Mutating a minibinder against a Nocardiaceae SRPBCC family protein

The starting design is a 94-residue minibinder that meets its target, an SRPBCC family protein from Nocardiaceae, mostly through its strands and one loop. Nothing here is measured: the structures are computed, and each change in binding reflects how a prediction model rates that variant's interface.

Target sequence: MATLTTMPKWFELQPCDESFLSTAPMINRFSVELPVSSETAWLEMTQAGALSWCTFITGSRYLTPQPLGVGTVRELSMMPSSIKAKEHYFLWDETPNNHYHNTFYVSELTAPGLHRFAEDVLIEQLSAGSRLTWTFAIEPKPGFRAPLRFGSAIITNALRRTVKETKTYFDGLSARSHN

Starting binder sequence: MEKPVKVKSATVTVKDENGEEVVEAKIELDDGTVLESRNDEPVPTSKRGRIIRVLATPYGVFLIIVEVDGKRYIIAVALSEDGEYKLQKYALLD

The predicted pose of the binder on its target:
Amino acid sequence: MATLTTMPKWFELQPCDESFLSTAPMINRFSVELPVSSETAWLEMTQAGALSWCTFITGSRYLTPQPLGVGTVRELSMMPSSIKAKEHYFLWDETPNNHYHNTFYVSELTAPGLHRFAEDVLIEQLSAGSRLTWTFAIEPKPGFRAPLRFGSAIITNALRRTVKETKTYFDGLSARSHN
Amino acid sequence: MEKPVKVKSATVTVKDENGEEVVEAKIELDDGTVLESRNDEPVPTSKRGRIIRVLATPYGVFLIIVEVDGKRYIIAVALSEDGEYKLQKYALLD
């Protein structure tokens, strides 16, 4: 039986545009080659329940109706604790056989201390497979600048692990499809 | 010459009690002193110091602010391979 005595505390973040991905005080960008087509990678990365292969992601669901695109809102649940984020997509580009691209900012988060937070996913078609480039942009509130700087390497490693687990997932998916 | 505080271990446990999430932190210093908190409130266990704040951050990291001997420190714990949140580093926070 679910309790109704406690509700998560939501903190509002500020929206951003694409320029934030290059101007944020903390930017982590990772690129990996995937042994699947760009279309396959895109479908897996955008499906309901996506990212379940990541240790730090405990849930993913869309709050807005189909079709997916600009204006889509996804609720992501993640470790630690019961952190939830509302991700508002403001860029969504599907160019089959060439690339797929989305960007969101986090509008609300159940953890304090962040002013802006955005992610960019670019999947490019290669002659054999695809390339995933995943950018994480983070800006703390002024009172949280020193804590974020202190923890930046740890955060970078956690994000790197998330990207590595995504590659491992696709490596496994590719191995199964070769049978 | 004053010696810096040494943190021997730091852990965070996240559990469910009666449908409510409970976050417990436990910091052990090199002299055996233990500092504890439950849902960001200190548990009275030592006069030497206390946990001031436990901050959950995305992607498996807790930042813990403690006061020991009148000085503030920041401690980072992150999810380890065995599924527990364990000490990564700490520093004086001035």
């Amino acid at each position: 039986m679910a309790t109704l005595t406690t509700m998560p505390k939501w903190f509002e973040l500020q929206p951003c545009d694409e320029s934030f991905l290059s101007t944020a005080p903390m930017i982590n960008r990772f690129s990996v080659e995937l042994p699947v087509s760009s279309e396959t990678a895109w479908l897996e990365m955008t499906q309901a329940g996506a990212l379940s292969w990541c240790t730090f992601i405990t849930g993913s669901r869309y709050l807005t109706p189909q079709p997916l695109g600009v204006g889509t809102v996804r609720e992501l649940s993640m470790m630690p604790s019961s952190i939830k984020a509302k991700e508002h997509y403001f860029l969504w580009d599907e160019t089959p056989n060439n690339h797929y691209h989305n960007t969101f900012y986090v509008s609300e988060l159940t953890a304090p201390g962040l002013h802006r937070f955005a992610e960019d996913v670019l999947i490019e078609q290669l002659s054999a497979g695809s390339r995933l480039t995943w950018t994480f942009a983070i800006e703390p509130k002024p009172g949280f600048r020193a804590p974020l700087r202190f923890g930046s390497a740890i955060i970078t490693n956690a994000l790197r692990r998330t990207v590595k687990e995504t590659k491992t997932y696709f490596d496994g998916l590719s191995a199964r499809s070769h049978n | 010459m004053e010696k810096p505080v040494k943190v021997k271990s730091a852990t965070v446990t996240v559990k469910d009690e009666n449908g409510e999430e409970v976050v417990e932190a436990k910091i052990e210093l090199d002299d055996g002193t233990v500092l504890e908190s439950r849902n960001d409130e200190p548990v009275p266990t030592s006069k030497r110091g206390r946990i001031i704040r436990v901050l959950a951050t995305p992607y498996g990291v807790f930042l813990i602010i403690v006061e020991v001997d009148g000085k503030r420190y920041i401690i980072a714990v992150a999810l380890s391979e065995d599924g527990e949140y364990k000490l990564q580093k700490y520093a004086l926070l001035d």

The binder's loop places Pro58 against target Met78, and Tyr59 against target Phe117 and Leu159. Binder Val61, Leu63, Ile74, Ala76, Gln88, Lys89 and Ala91 cover a helical patch formed by target Pro147, Phe150 and Ile154. Binder Leu79 rests on target Phe56 and Met79, while binder Glu20 hydrogen-bonds to target Thr6, and Glu21 to target Ser81 and Ser82. Each variant is made from the best design so far, called the template, and compared with it. Residues belong to the binder unless marked as the target's.

Tyr59→Phe raises predicted affinity and becomes the template. The ring keeps target Phe117 and Leu159 and adds target Ile138 and Ile155, while neighboring Pro58 gains target Leu109. Without its hydroxyl, the ring probably settles more easily among these nonpolar side chains.

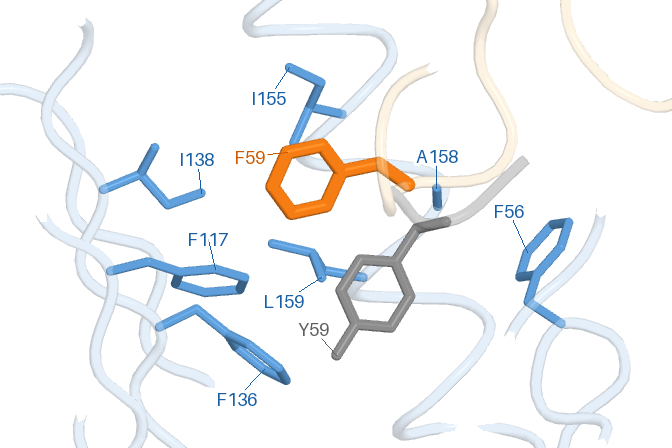
Tyr59→Phe, with the old side chain in gray, the new one in orange, and target residues including Phe117, Ile138, Ile155 and Leu159 in blue. These views use one predicted model apiece and draw its polar contacts as dashes; the description keeps to bonds found in a majority of the models.

Val14→Pro leaves predicted affinity about the same and is not kept. Neither residue makes a lasting target contact from this site in the first strand. Glu21 loses a hydrogen bond to target Ser82, apparently at little cost.

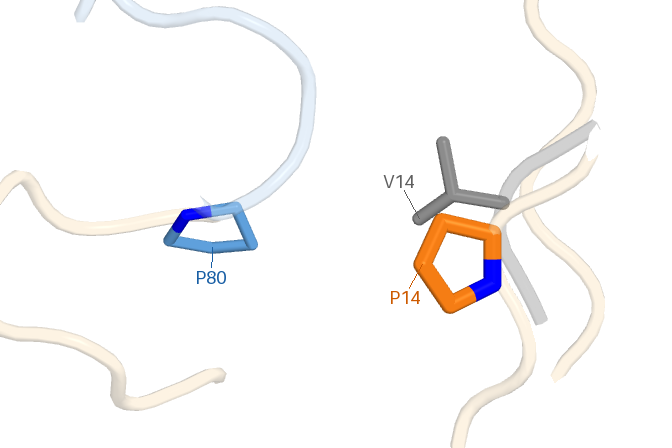
Val14→Pro beside target Pro80.

With Glu20→Asp/Ile75→Gln, predicted affinity is much lower. The old strand residues only graze target Thr6 and Phe150, respectively, and their replacements hold no contact. The binder shifts, and Gln88 leaves target Ile154. Such small direct losses hardly explain the drop, though a polar residue at 75 might disturb the binder's own packing.

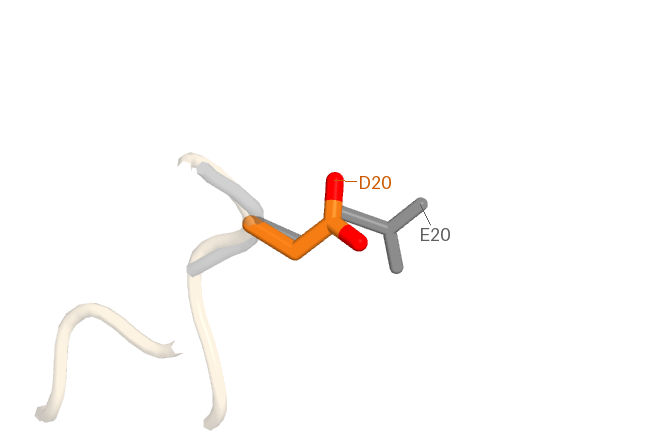
Glu20→Asp, with the earlier binder superposed on the new pose and no target residue near enough to draw.

Leu79→His also lowers predicted affinity sharply. The leucine, in the sixth strand, lies against target Phe56, whereas the histidine variant cannot be placed reliably on the target. This suggests that a polar ring is a poor substitute for the greasy side chain.

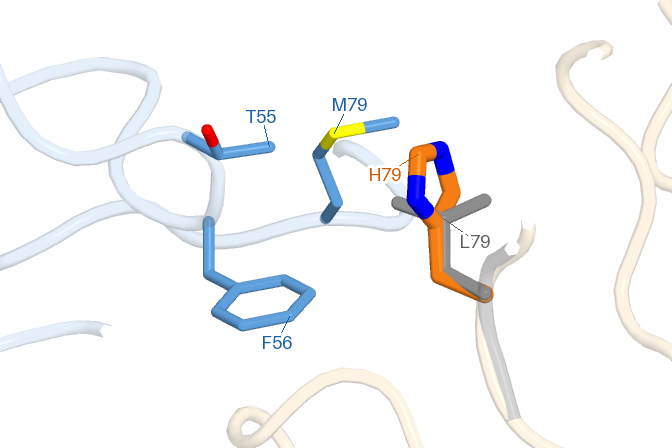
Leu79→His, overlaid on the template's pose, with target Thr55, Phe56 and Met79.

Tyr85→His/Leu93→Met gives far lower predicted affinity. In the template, Tyr85 in the seventh strand brushes target Met79 and Pro80, and loop residue Leu93 just reaches target Ala146. The variant has no dependable binding position, and these light contacts do not reveal which mutation is responsible.

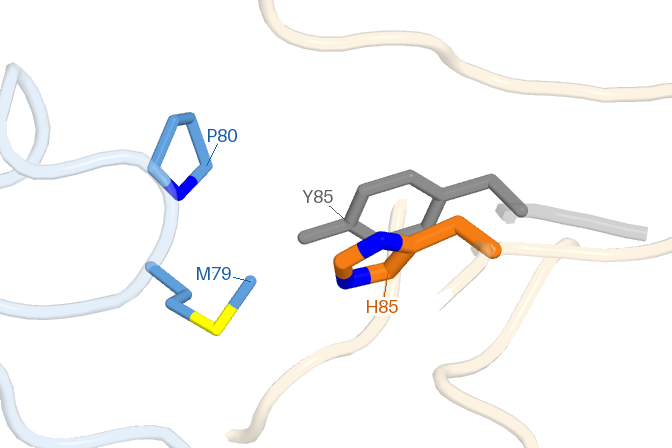
Tyr85→His near target Met79 and Pro80.

Predicted affinity falls steeply with Glu21→Thr/Leu63→Ser. Threonine still touches target Ser82 but lacks the glutamate's hydrogen bonds to it. In the fifth strand, serine keeps target Pro147 but loses target Phe150, and the binder moves. Either the missing bonds or the reduced hydrophobic cover of the helix could account for the result.

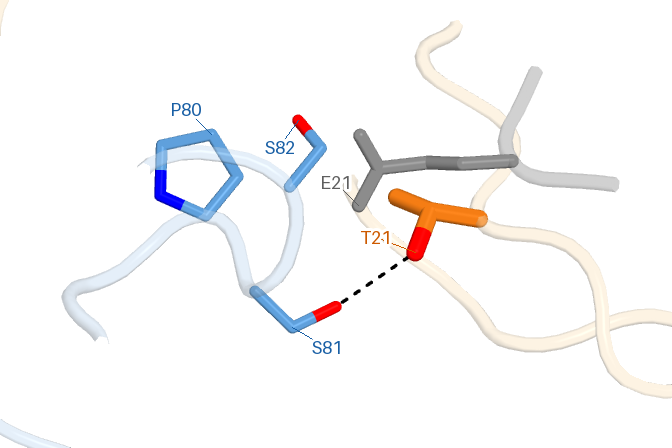
Glu21→Thr alongside target Pro80, Ser81 and Ser82.

For Pro58→Ala/Ile74→Val, predicted affinity is lower, so the template stands. Each smaller side chain gives up one partner: position 58 keeps target Leu109 but loses target Met78, and position 74 keeps target Phe150 but loses target Pro147. Glu21 also drops its bond to the backbone of target Ser82. Thinner packing is a plausible cause, but the two mutations cannot be separated.

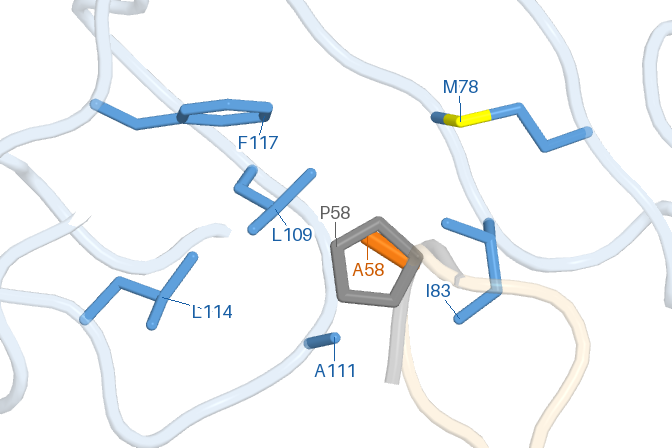
Pro58→Ala among target residues including Met78, Ile83 and Leu109.

Arg53→Tyr brings higher predicted affinity and is carried forward. Arginine, in the fourth strand, only skims target Phe144, and tyrosine lightly meets both that residue and target Pro112. An uncharged aromatic ring may suit this nonpolar spot better, although such faint contacts explain little.

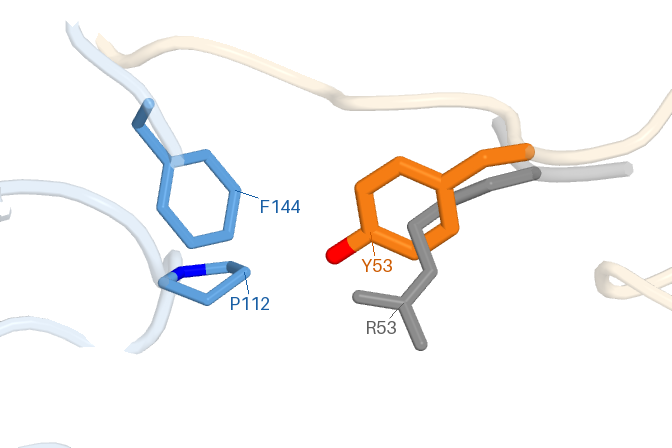
Arg53→Tyr next to target Pro112 and Phe144.

Pro58→Ser/Phe59→Leu has much lower predicted affinity. Serine holds target Met78 but releases target Leu109. Leucine reaches only target Leu159, where phenylalanine touches target Leu114, Phe117, Ile138 and Ile155. The loop appears to fill this hydrophobic pocket less well, and an added contact between Leu79 and target Met79 does not compensate.

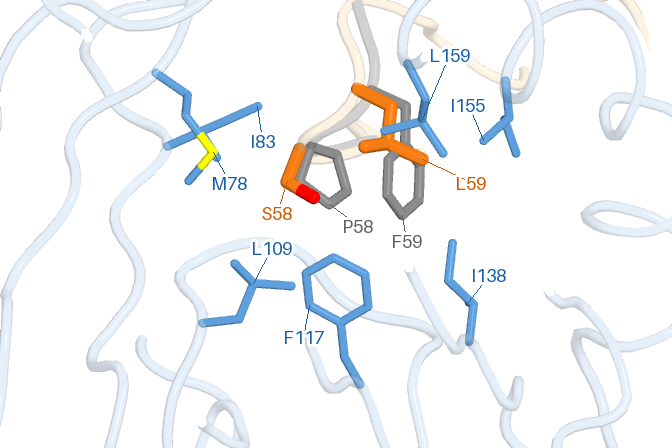
Pro58→Ser/Phe59→Leu with target residues including Met78, Leu109, Phe117, Ile138 and Leu159.

Tyr85→Thr/Gln88→Arg lowers predicted affinity. In this template Tyr85 lies against target Met79 and Pro80, and the shorter threonine holds neither. Arginine preserves the glutamine's contact with target Ile154. Elsewhere, Val14 gains target Pro80 and Phe59 gains target Leu159, but Glu21 loses hydrogen bonds to target Ser81 and the backbone of target Ser82. The losses seem to outweigh the gains.

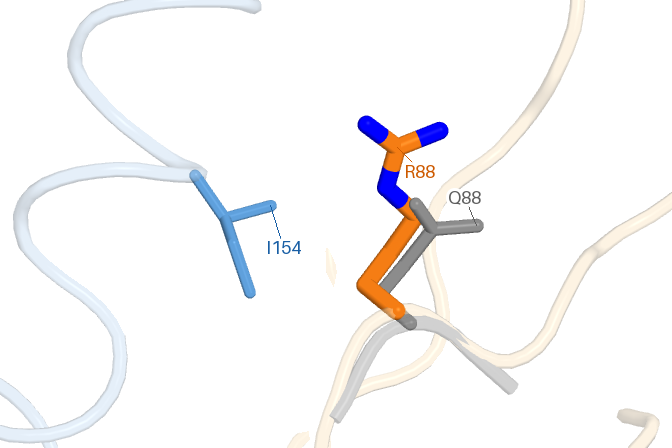
Gln88→Arg beside target Ile154.

A large drop in predicted affinity follows Pro58→Asn/Leu79→Gln. Asparagine retains both of proline's partners, target Met78 and Leu109. Glutamine trades the leucine's packing against target Phe56 for glancing contacts with target Thr55, Phe56 and Arg161. Together with the histidine result, this points to a need for a nonpolar residue at 79, though losing proline's rigidity may also matter.

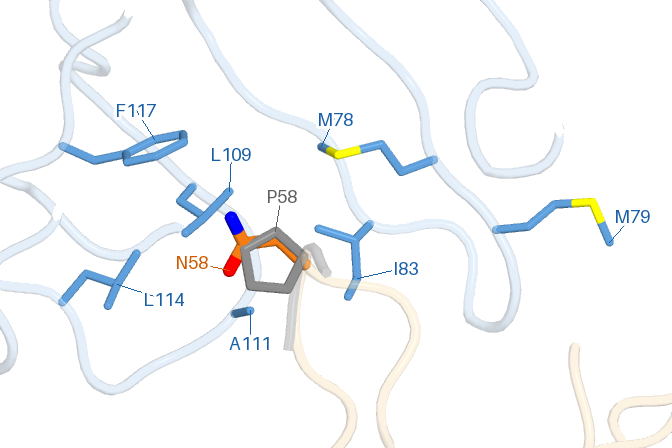
Pro58→Asn amid target residues including Met78, Leu109 and Phe117.

Phe59→Tyr, restoring the starting residue, makes predicted affinity much lower. The ring keeps target Ile138 and Ile155 and picks up target Leu159, but leaves target Leu114 and Phe117, while Pro58 loses target Leu109. The hydroxyl finds no hydrogen-bond partner on the target in this pose, so burying it is probably costly.

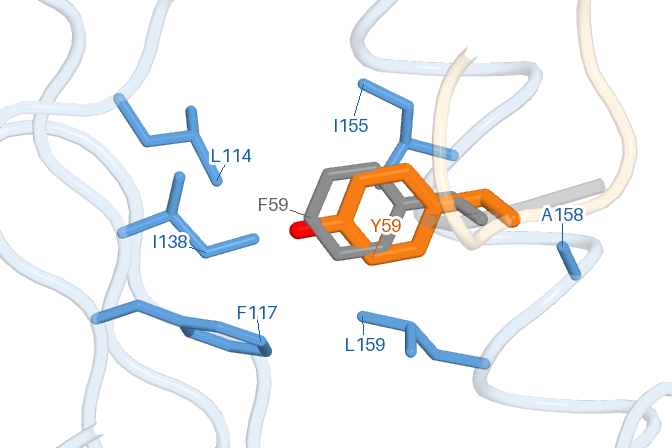
Phe59→Tyr with target residues including Leu114, Phe117, Ile138 and Ile155.

Predicted affinity is higher with Thr57→Ile/Ile65→Val, and both mutations enter the template. Thr57, in the fourth strand, only brushes target Met79, Pro80, Ile83 and Leu148, whereas isoleucine nestles against target Ile138 and Ile155. Val65 meets target Phe144 and Pro147, where Ile65 has no stable contact. The added hydrophobic packing probably helps, though neither mutation is tested alone.

The binder also repositions. Glu21 gives up its bonds to target Ser81 and the backbone of target Ser82 and meets target Thr6. Gly19 forms a backbone hydrogen bond with target Met7, and Val14 reaches target Ile83. Phe59 now lies among the target's Ile57, Glu119, Phe136, Leu159 and Thr162.

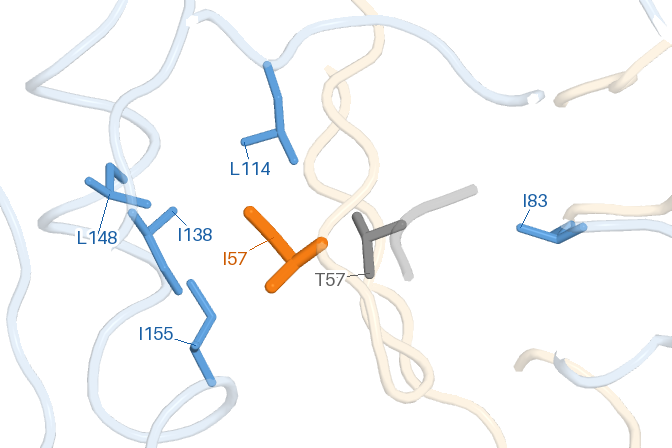
Thr57→Ile with target Ile83, Leu114, Ile138, Leu148 and Ile155.

Phe59→Tyr/Ile74→Val raises predicted affinity, and the pair is adopted. Tyrosine keeps all of the phenylalanine's neighbors, adds target Leu76 and hydrogen-bonds to target Glu119. Valine touches target Pro147 and Phe150 just as isoleucine does. The shifted pose gives the hydroxyl a partner, which may explain why a previously harmful mutation now belongs to a gain. A contribution from Val74 cannot be excluded.

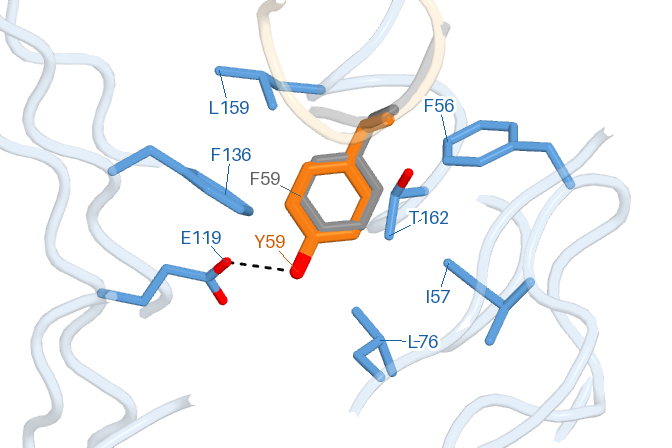
Phe59→Tyr with target residues including Ile57, Leu76, Glu119 and Phe136.

With Tyr53→Val/Tyr59→Ile, predicted affinity is far lower. Tyr53 now hydrogen-bonds to the backbone of target Gly113 and Lys141 and leans on target Phe144, and valine keeps only the last contact. Ile59 touches target Phe56, Ala158 and Leu159 but cannot bond to target Glu119. Gly19 and Glu21 also lose their backbone pairing with target Met7. Pro58 and Leu63 gain some packing, which apparently cannot replace the rings and hydrogen bonds.

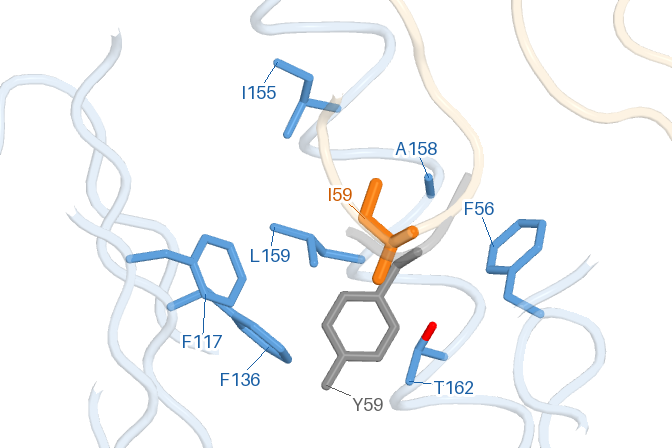
Tyr59→Ile with target residues including Phe56, Phe136, Ala158 and Leu159.

Val14→Leu leaves predicted affinity essentially unchanged, and the template keeps valine. Where valine just grazes target Ile83, leucine sits against target Pro80, Ser82 and Ile83 and makes a backbone hydrogen bond to that serine. Val23 gains target Pro112. However, Asp16 leaves target Thr6 and the backbone pairing with target Met7 is lost, so the changes seem to cancel.

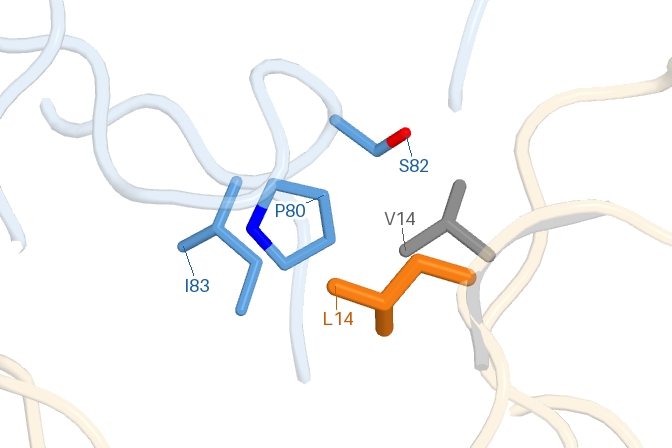
Val14→Leu near target Pro80, Ser82 and Ile83.

The best design overall carries Arg53→Tyr/Thr57→Ile/Ile65→Val/Ile74→Val, with position 59 back at its original tyrosine. Its predicted affinity is much higher than that of the starting design, and its interface is modelled with confidence.

Final binder sequence: MEKPVKVKSATVTVKDENGEEVVEAKIELDDGTVLESRNDEPVPTSKRGRIIYVLAIPYGVFLIVVEVDGKRYVIAVALSEDGEYKLQKYALLD

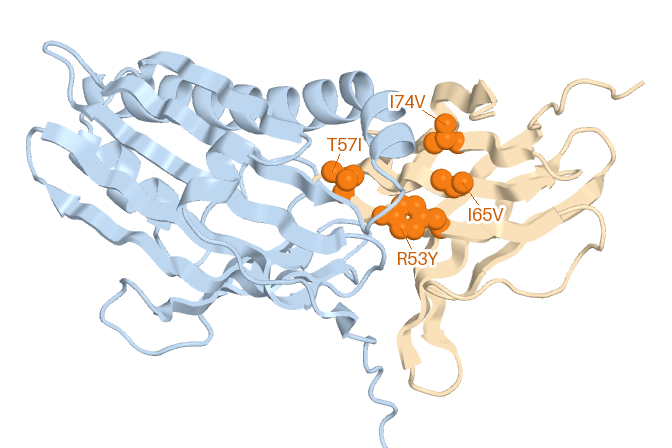
The whole final complex, with the target in pale blue, the binder in pale orange, and side chains that differ from the start as orange spheres.

Against this target, the predictions favor a hydrophobic strand and loop, with Ile57 on target Ile138 and Ile155, Pro58 on target Leu114 and Phe117, and an aromatic ring at 59. Phenylalanine is preferred there when the surroundings are nonpolar, and tyrosine appears to fit once it can reach target Glu119. Tyrosine is also favored at 53, where it can both pack and bond to the target backbone.

Around this center, the favored design keeps Leu79 on target Phe56 and covers the target's helical patch from Pro147 to Ile155 with nonpolar residues at 61, 63, 65 and 74. At the edge, Gly19 and Glu21 pair with the backbone of target Met7. The predictions argue against polar residues at 79 and an unpartnered hydroxyl at 59. On the weaker evidence of paired mutations, they also discourage replacing Pro58 or Tyr85, removing the rings at 53 and 59, and making 63 or 75 polar.